# Design review: a minibinder for an Oscillochloris DUF6036 protein

The target is the DUF6036 domain-containing protein from Oscillochloris.

Target sequence: MVQALTRLGALAADQGHTLTLIVVGGAALVLRYQARLSTQDVDAFFVTPPERRETRAWATVVARELGLPADWLNDGAKGFMQGMSYGPLLLDAPGIKVYQISAEQLLAMKLSAWRSQQDIDDATTVLVDLVAQYRTKDDLWIAVAPYTTALKAQYAFEELWERLYGNSNDNFNHDS

Starting binder sequence: SERSEAQARAIRELARHMRKNGRSPKFIERILRMLLKHYKRKGASPEVINAAIREIEEVKRSQ

In silico complex, binder last:
Amino acid sequence: MVQALTRLGALAADQGHTLTLIVVGGAALVLRYQARLSTQDVDAFFVTPPERRETRAWATVVARELGLPADWLNDGAKGFMQGMSYGPLLLDAPGIKVYQISAEQLLAMKLSAWRSQQDIDDATTVLVDLVAQYRTKDDLWIAVAPYTTALKAQYAFEELWERLYGNSNDNFNHDS
Amino acid sequence: SERSEAQARAIRELARHMRKNGRSPKFIERILRMLLKHYKRKGASPEVINAAIREIEEVKRSQ
């Protein structure tokens, strides 16, 4: 994965471009934690260049050179993203910068999907990661809301919060 | 660290709220085990890992 993204950056640099990618899912785990996952694909939002056809053309060259699937780099997540967030920087090489999406945006995306127990479990994990950084339910929602316009996501957030914390909207620091 | 202490406290507070909210021991244990797996995968500090383990033990002991 790192080799493929580094080569992609070199191709972009040869054309005078610097790619910026925001990645989600298994790719972020591999890049950040060196996790051993079965995934070989990178699900990303392409920030620069604006023309996705160029980035896909370079990705095709990389796939051929490294023996990867033709669709190893995809932008399927773009349909579920509202706005852009720059979480942890995962890779910085000539011609490429790769970020993870923020936890707030990830939570918004999971709440917007809200189709399965896996979506609920993923949202729960992300929410618990975030809750230590926010004083109240309302503060957390204010941070998440910019990344979704779906009423479904707001209802899912309220349901998830009630399931975990009940009707408490108060800060967690008072009860220590 | 300060971050590890905040995460451990967040786990303990979550377990406390789920108990107060009347969630079944089975539900609480499932959530806590999911979090334990998540934090182990992230390489969280022993403080965070142990907080999750202790809350799981508390749920099992209360049955």
């Amino acid at each position: 994965m790192v080799q493929a993204l580094t080569r992609l950056g070199a191709l972009a640099a040869d054309q005078g471009h610097t790619l910026t990618l925001i990645v989600v899912g298994g790719a972020a785990l591999v890049l950040r934690y060196q996790a051993r996952l079965s995934t070989q694909d990178v699900d990303a939002f392409f920030v620069t260049p604006p023309e996705r056809r160029e980035t896909r053309a370079w990705a095709t060259v990389v796939a051929r050179e490294l023996g990867l699937p033709a669709d190893w780099l995809n932008d399927g997540a773009k349909g579920f993203m509202q706005g852009m967030s720059y979480g942890p920087l995962l890779l910085d090489a000539p011609g490429i910068k790769v970020y993870q999406i923020s936890a707030e945006q990830l939570l918004a995306m999971k709440l917007s999907a809200w189709r399965s127990q896996q979506d609920i479990d993923d949202a729960t994990t992300v929410l618990v990661d975030l809750v230590a950084q926010y004083r109240t339910k309302d503060d957390l929602w204010i941070a998440v809301a910019p990344y979704t316009t779906a009423l479904k996501a707001q209802y899912a957030f309220e349901e998830l919060w009630e399931r975990l914390y009940g009707n408490s909207n108060d800060n967690f620091n008072h009860d220590s | 660290s300060e971050r590890s202490e905040a995460q451990a406290r967040a786990i303990r507070e979550l377990a406390r709220h789920m108990r107060k909210n009347g969630r079944s021991p089975k539900f609480i244990e499932r959530i806590l085990r999911m979090l334990l797996k998540h934090y182990k995968r992230k390489g969280a500090s022993p403080e965070v890992i142990n907080a999750a383990i202790r809350e799981i033990e508390e749920v099992k002991r209360s049955q």

The structures and the effects of the mutations all come from computation, and none has been measured in an experiment.

## Binder helix 2 along target Q117 to D129

The first candidate carries R30->H in helix 2 and scores below the starting design. Binder R30 lies against target Q117 and forms a salt bridge with target D121, whereas histidine offers only a hydrogen bond to D121. The shorter, mostly neutral side chain probably cannot replace arginine's reach and charge. The starting design remains the current lead.

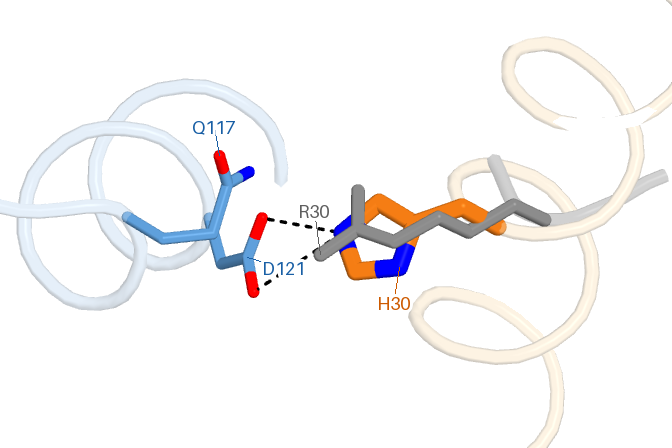
Binder R30->H beside target Q117 and D121, with the old side chain in gray, the new one in orange and target residues in blue. Each close-up shows one of several predicted models, with close polar atoms joined by dashes; the text goes by what most predictions agree on, which may be fewer bonds.

K42->L, farther along helix 2, gives a better predicted binder than the current lead. Lysine rests on target Y33 and pairs with target D129. Leucine keeps the Y33 contact and gives up the salt bridge, while binder H38 also loses its hydrogen bond to D129. A nonpolar side chain against the aromatic ring seems to be worth more than these polar links, which must compete with water. L42 is carried forward.

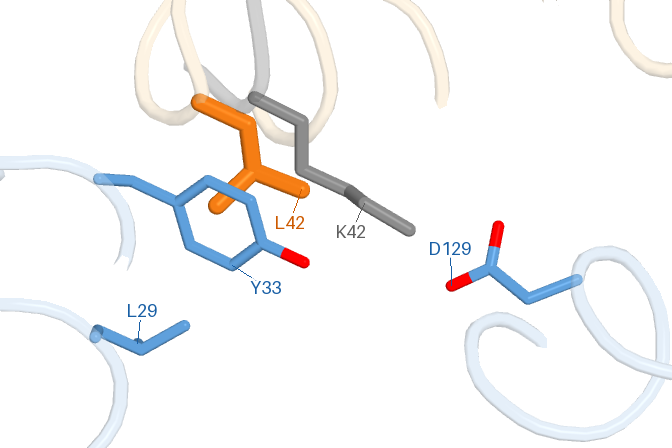
Binder K42->L with target L29, Y33 and D129.

Y39->W, also in helix 2, is expected to reduce affinity sharply. Binder Y39 hydrogen bonds to target D129, and tryptophan does so too while adding contact with target V128. These contacts do not explain the drop, although the larger ring may be hard to accommodate. The current lead keeps Y39.

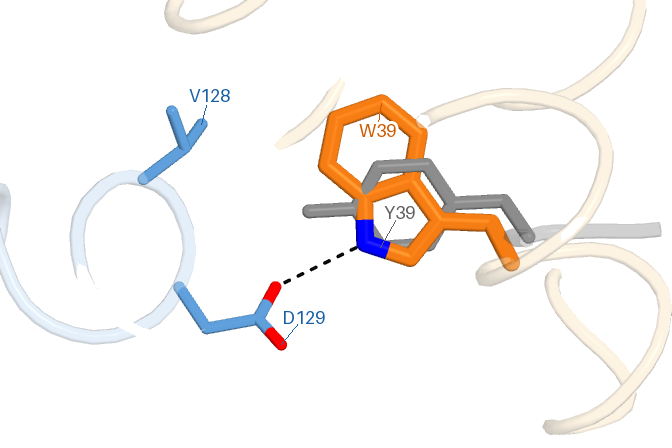
Binder Y39->W next to target V128 and D129.

With L35->N, one helical turn earlier, the candidate is predicted to bind far worse. Binder L35 sits against target V128, but with asparagine there the calculation cannot place the binder reliably, so no new contacts can be described. A polar amide is probably a poor substitute for leucine against a greasy valine. L35 stays.

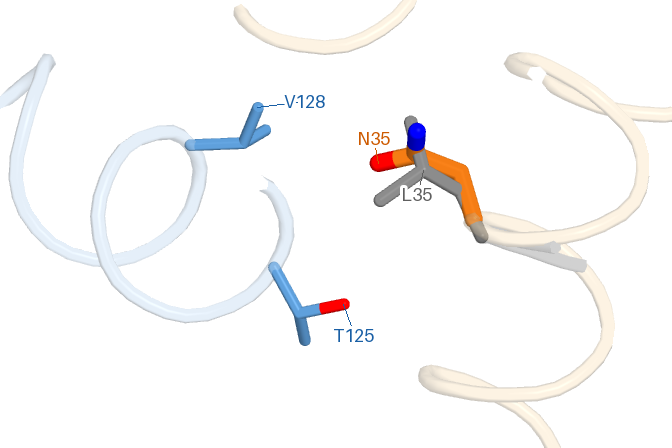
Binder L35->N near target T125 and V128, with the variant superimposed on the earlier design's pose.

## The binder helices facing target T125 and V128

In helix 1, A10->G is strongly disfavored by the calculation. Binder A10 only grazes target V128 and V131, and glycine still brushes V128, so the contacts change too little to account for the result. A plausible cause lies within the binder: alanine stabilizes a helix, whereas glycine makes the backbone more flexible. The mutation is dropped.

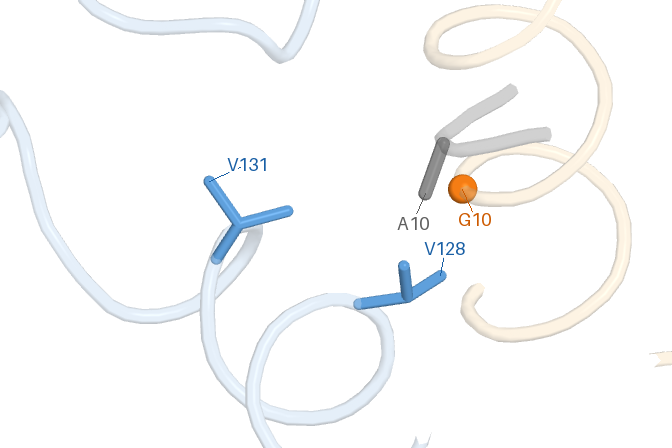
Binder A10->G opposite target V128 and V131.

H38->N, in helix 2, scores above the current lead. Binder H38 simply leans on target T125, while asparagine hydrogen bonds to target Q118, D122 and T125. Its compact amide can both donate and accept hydrogen bonds, which appears to suit this polar patch.

The binder also shifts on the target. Its R3 gains a hydrogen bond to the backbone of target R32, its Q7 meets target Y33, and its A10 settles against target V128. Meanwhile binder R30 loses its salt bridge to target D121, and binder L35 leaves target V128. The gain may therefore reflect the new seating as well as the local bonds. The current lead now carries both L42 and N38.

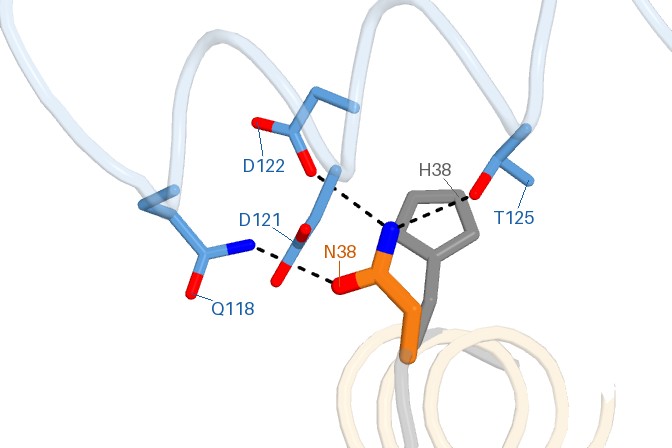
Binder H38->N among target Q118, D121, D122 and T125, with the old binder superimposed on the new pose.

## The C-terminal ends of the binder helices

N21->R, at the end of helix 1, leaves predicted binding about the same. Binder N21 hydrogen bonds to the backbone of target Y165, and arginine lies against that residue instead. One interaction seems to be traded for another of similar value, and the current lead keeps N21.

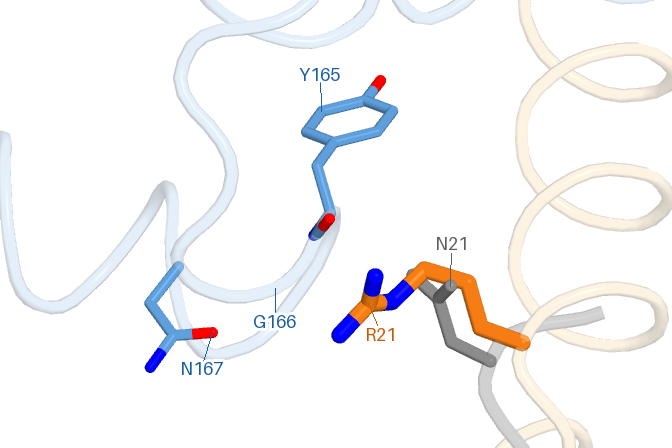
Binder N21->R alongside target Y165, G166 and N167.

The candidate with R41->E, late in helix 2, is a far poorer predicted binder. Binder R41 forms a salt bridge with target D122. Glutamate finds no lasting partner, and the binder adopts a different pose. Reversing the charge removes the attraction to D122 and would probably introduce repulsion in the original arrangement. R41 is retained.

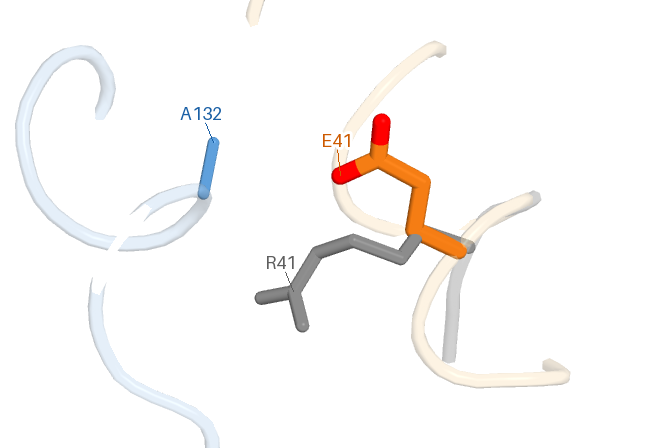
Binder R41->E and target A132, with the old binder overlaid on the new pose.

H17->W, in helix 1, scores about level with the current lead. Both histidine and tryptophan rest against target Y165 and F172. The larger ring reaches no new partner, which suggests that histidine already supplies what this aromatic patch can use. The mutation is not adopted.

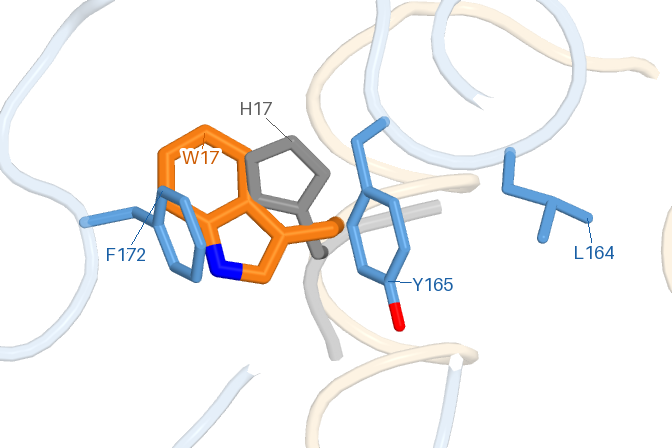
Binder H17->W with target L164, Y165 and F172.

Back in helix 2, R41->V is predicted to bind worse than the current lead. The salt bridge to target D122 disappears, and valine makes only glancing contact with target Y33, A35 and L37. As the pose shifts, binder R3 and Q7 leave target R32 and Y33 for polar links to target D129. Binder A10 comes off target V128, and binder L35 picks up target T124. Since valine is uncharged, repulsion is unlikely to be the whole cost of replacing R41, and the salt bridge itself appears to matter. The current lead is unchanged.

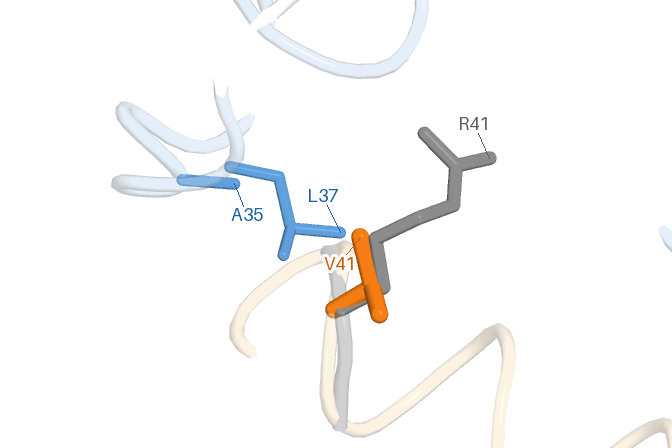
Binder R41->V near target A35 and L37, with the old binder overlaid on the new pose.

R16->M, in helix 1, is expected to have little effect on affinity. Binder R16 pairs with target D175 in the starting design, but it has no consistent partner in the current lead, and neither does methionine. Binder N21 gains a hydrogen bond to the backbone of target G166, with no evident benefit. R16 stays.

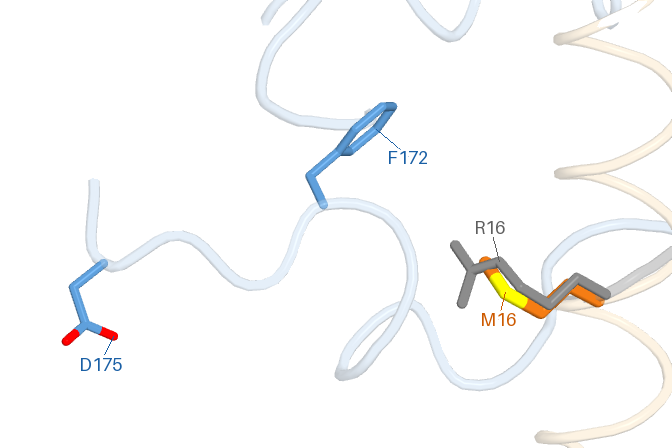
Binder R16->M shown with target F172 and D175.

The calculation disfavors R41->M in helix 2. Methionine cannot form arginine's salt bridge to target D122 and only skims target A35 and L37. The binder moves much as it does with valine: its R3 and Q7 switch from target R32 and Y33 to target D129, and its A10 loses target V128. A long, flexible side chain is apparently not enough, which points to arginine's charged tip as the feature that holds this pose. The current lead keeps R41.

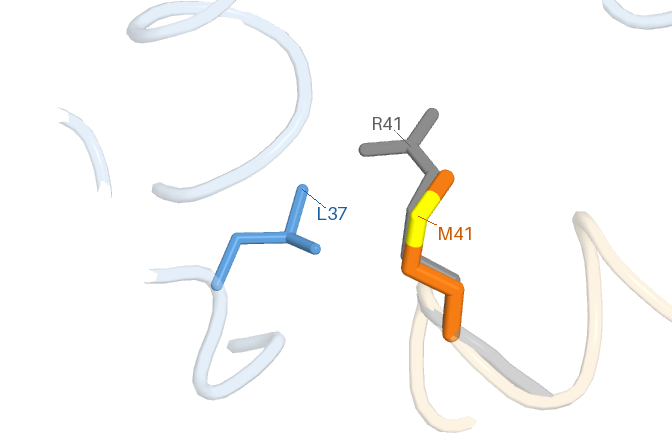
Binder R41->M near target L37, with the old binder superimposed on the new pose.

## The rim of the interface, near target Y33 and R163

Q7->I, early in helix 1, is neither favored nor disfavored. Binder Q7 hydrogen bonds to the backbone of target R32 and contacts target Y33. Isoleucine loses that bond and lies against target Y33 and D129, while binder A44 loses its own contact with Y33. The gains and losses seem to cancel, and Q7 is kept.

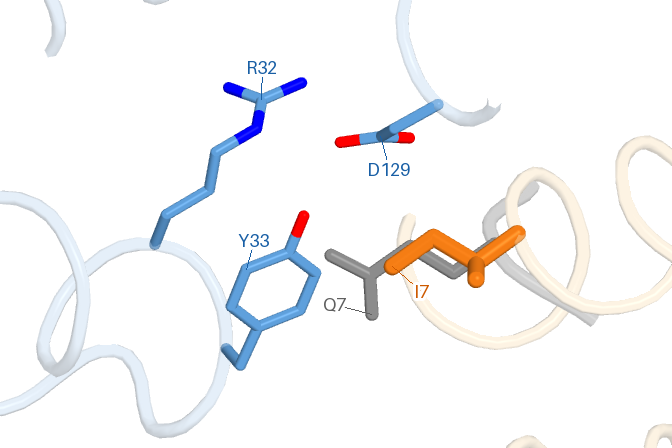
Binder Q7->I beside target R32, Y33 and D129.

In the loop between helices 1 and 2, R23->Q gives a comparable predicted binder. Binder R23 hydrogen bonds to the backbone of target E162 and R163 and also lies along R163. Glutamine retains only the backbone bond to R163. A neutral donor thus appears sufficient here, though it offers no advantage and is not carried forward.

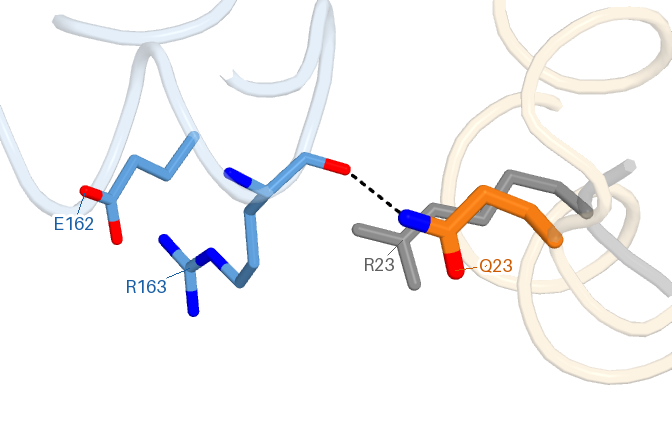
Binder R23->Q with target E162 and R163.

The candidate with R16->Y in helix 1 is predicted to bind about as well as the current lead. Neither arginine nor tyrosine holds a stable contact with the target. Together with the methionine result, this suggests that binder position 16 contributes little in this pose. The current lead stands.

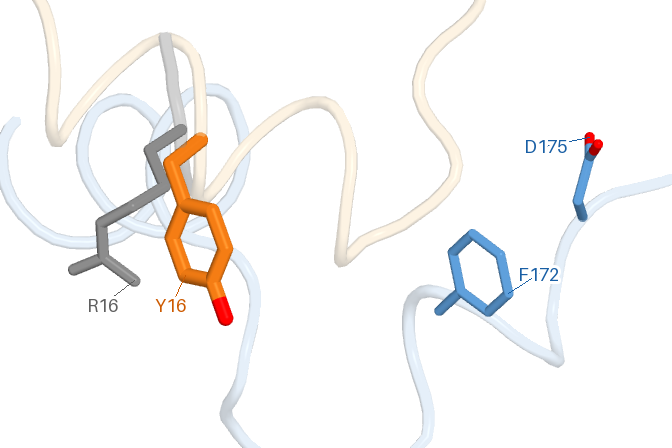
Binder R16->Y shown with target F172 and D175.

F27->H, near the start of helix 2, scores much like the current lead. Binder F27 rests on target R163. Histidine preserves that contact and adds a hydrogen bond to the R163 backbone, and binder I31 also comes against R163. Either ring seems to serve, perhaps because the new bond only repays the cost of removing water from a polar group. F27 is retained.

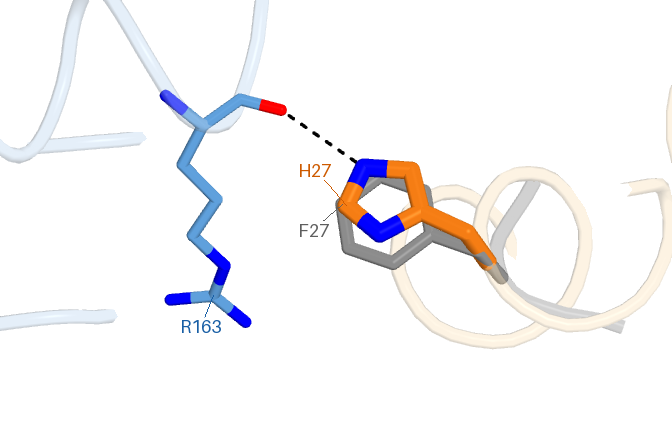
Binder F27->H against target R163.

## The whole interface

The best design overall combines K42->L and H38->N, and it is predicted to bind far better than the starting design, with a confidently modelled interface.

Final binder sequence: SERSEAQARAIRELARHMRKNGRSPKFIERILRMLLKNYKRLGASPEVINAAIREIEEVKRSQ

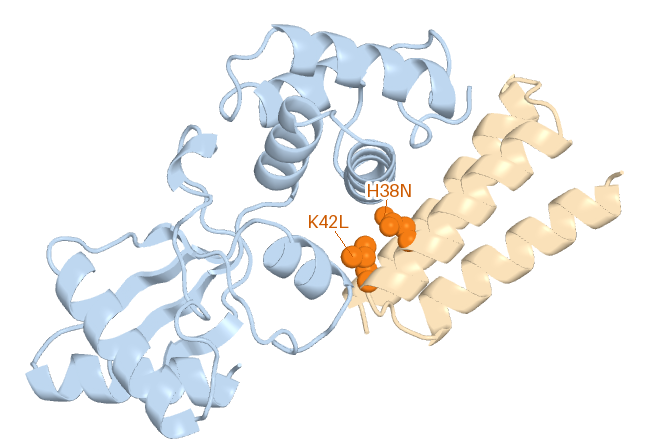
The final complex, with the target in pale blue, the binder in pale orange and the side chains introduced by K42->L and H38->N as orange spheres.

The predictions favor a binder that lays two helices on this target around a nonpolar center. Binder A10 and L14 cover target V128, with L14 extending to target L164 and Y165. From helix 2, binder I31 meets target L164, binder M34 meets target D121 and T124, and binder L35 and Y39 meet target T125. The tested positions here favor alanine at 10, leucine at 35 and tyrosine at 39, although those comparisons precede the shift in pose. The roles of binder L14, I31 and M34 are inferred from contacts alone.

Beside that center, the calculation prefers a small amide at binder position 38 for target Q118, D122 and T125, and a positively charged arginine at 41 for target D122. At binder position 42 it prefers a hydrophobic leucine, which in the final model nestles against target L29, V30 and Y33 while its backbone hydrogen bonds to target Q34.

The rim is more tolerant, and the mutations tried at binder positions 7, 16, 17, 21, 23 and 27 leave predicted affinity about unchanged. The predictions argue against histidine at binder position 30 and valine or methionine at 41, and most strongly against glycine at 10, asparagine at 35, tryptophan at 39 and glutamate at 41.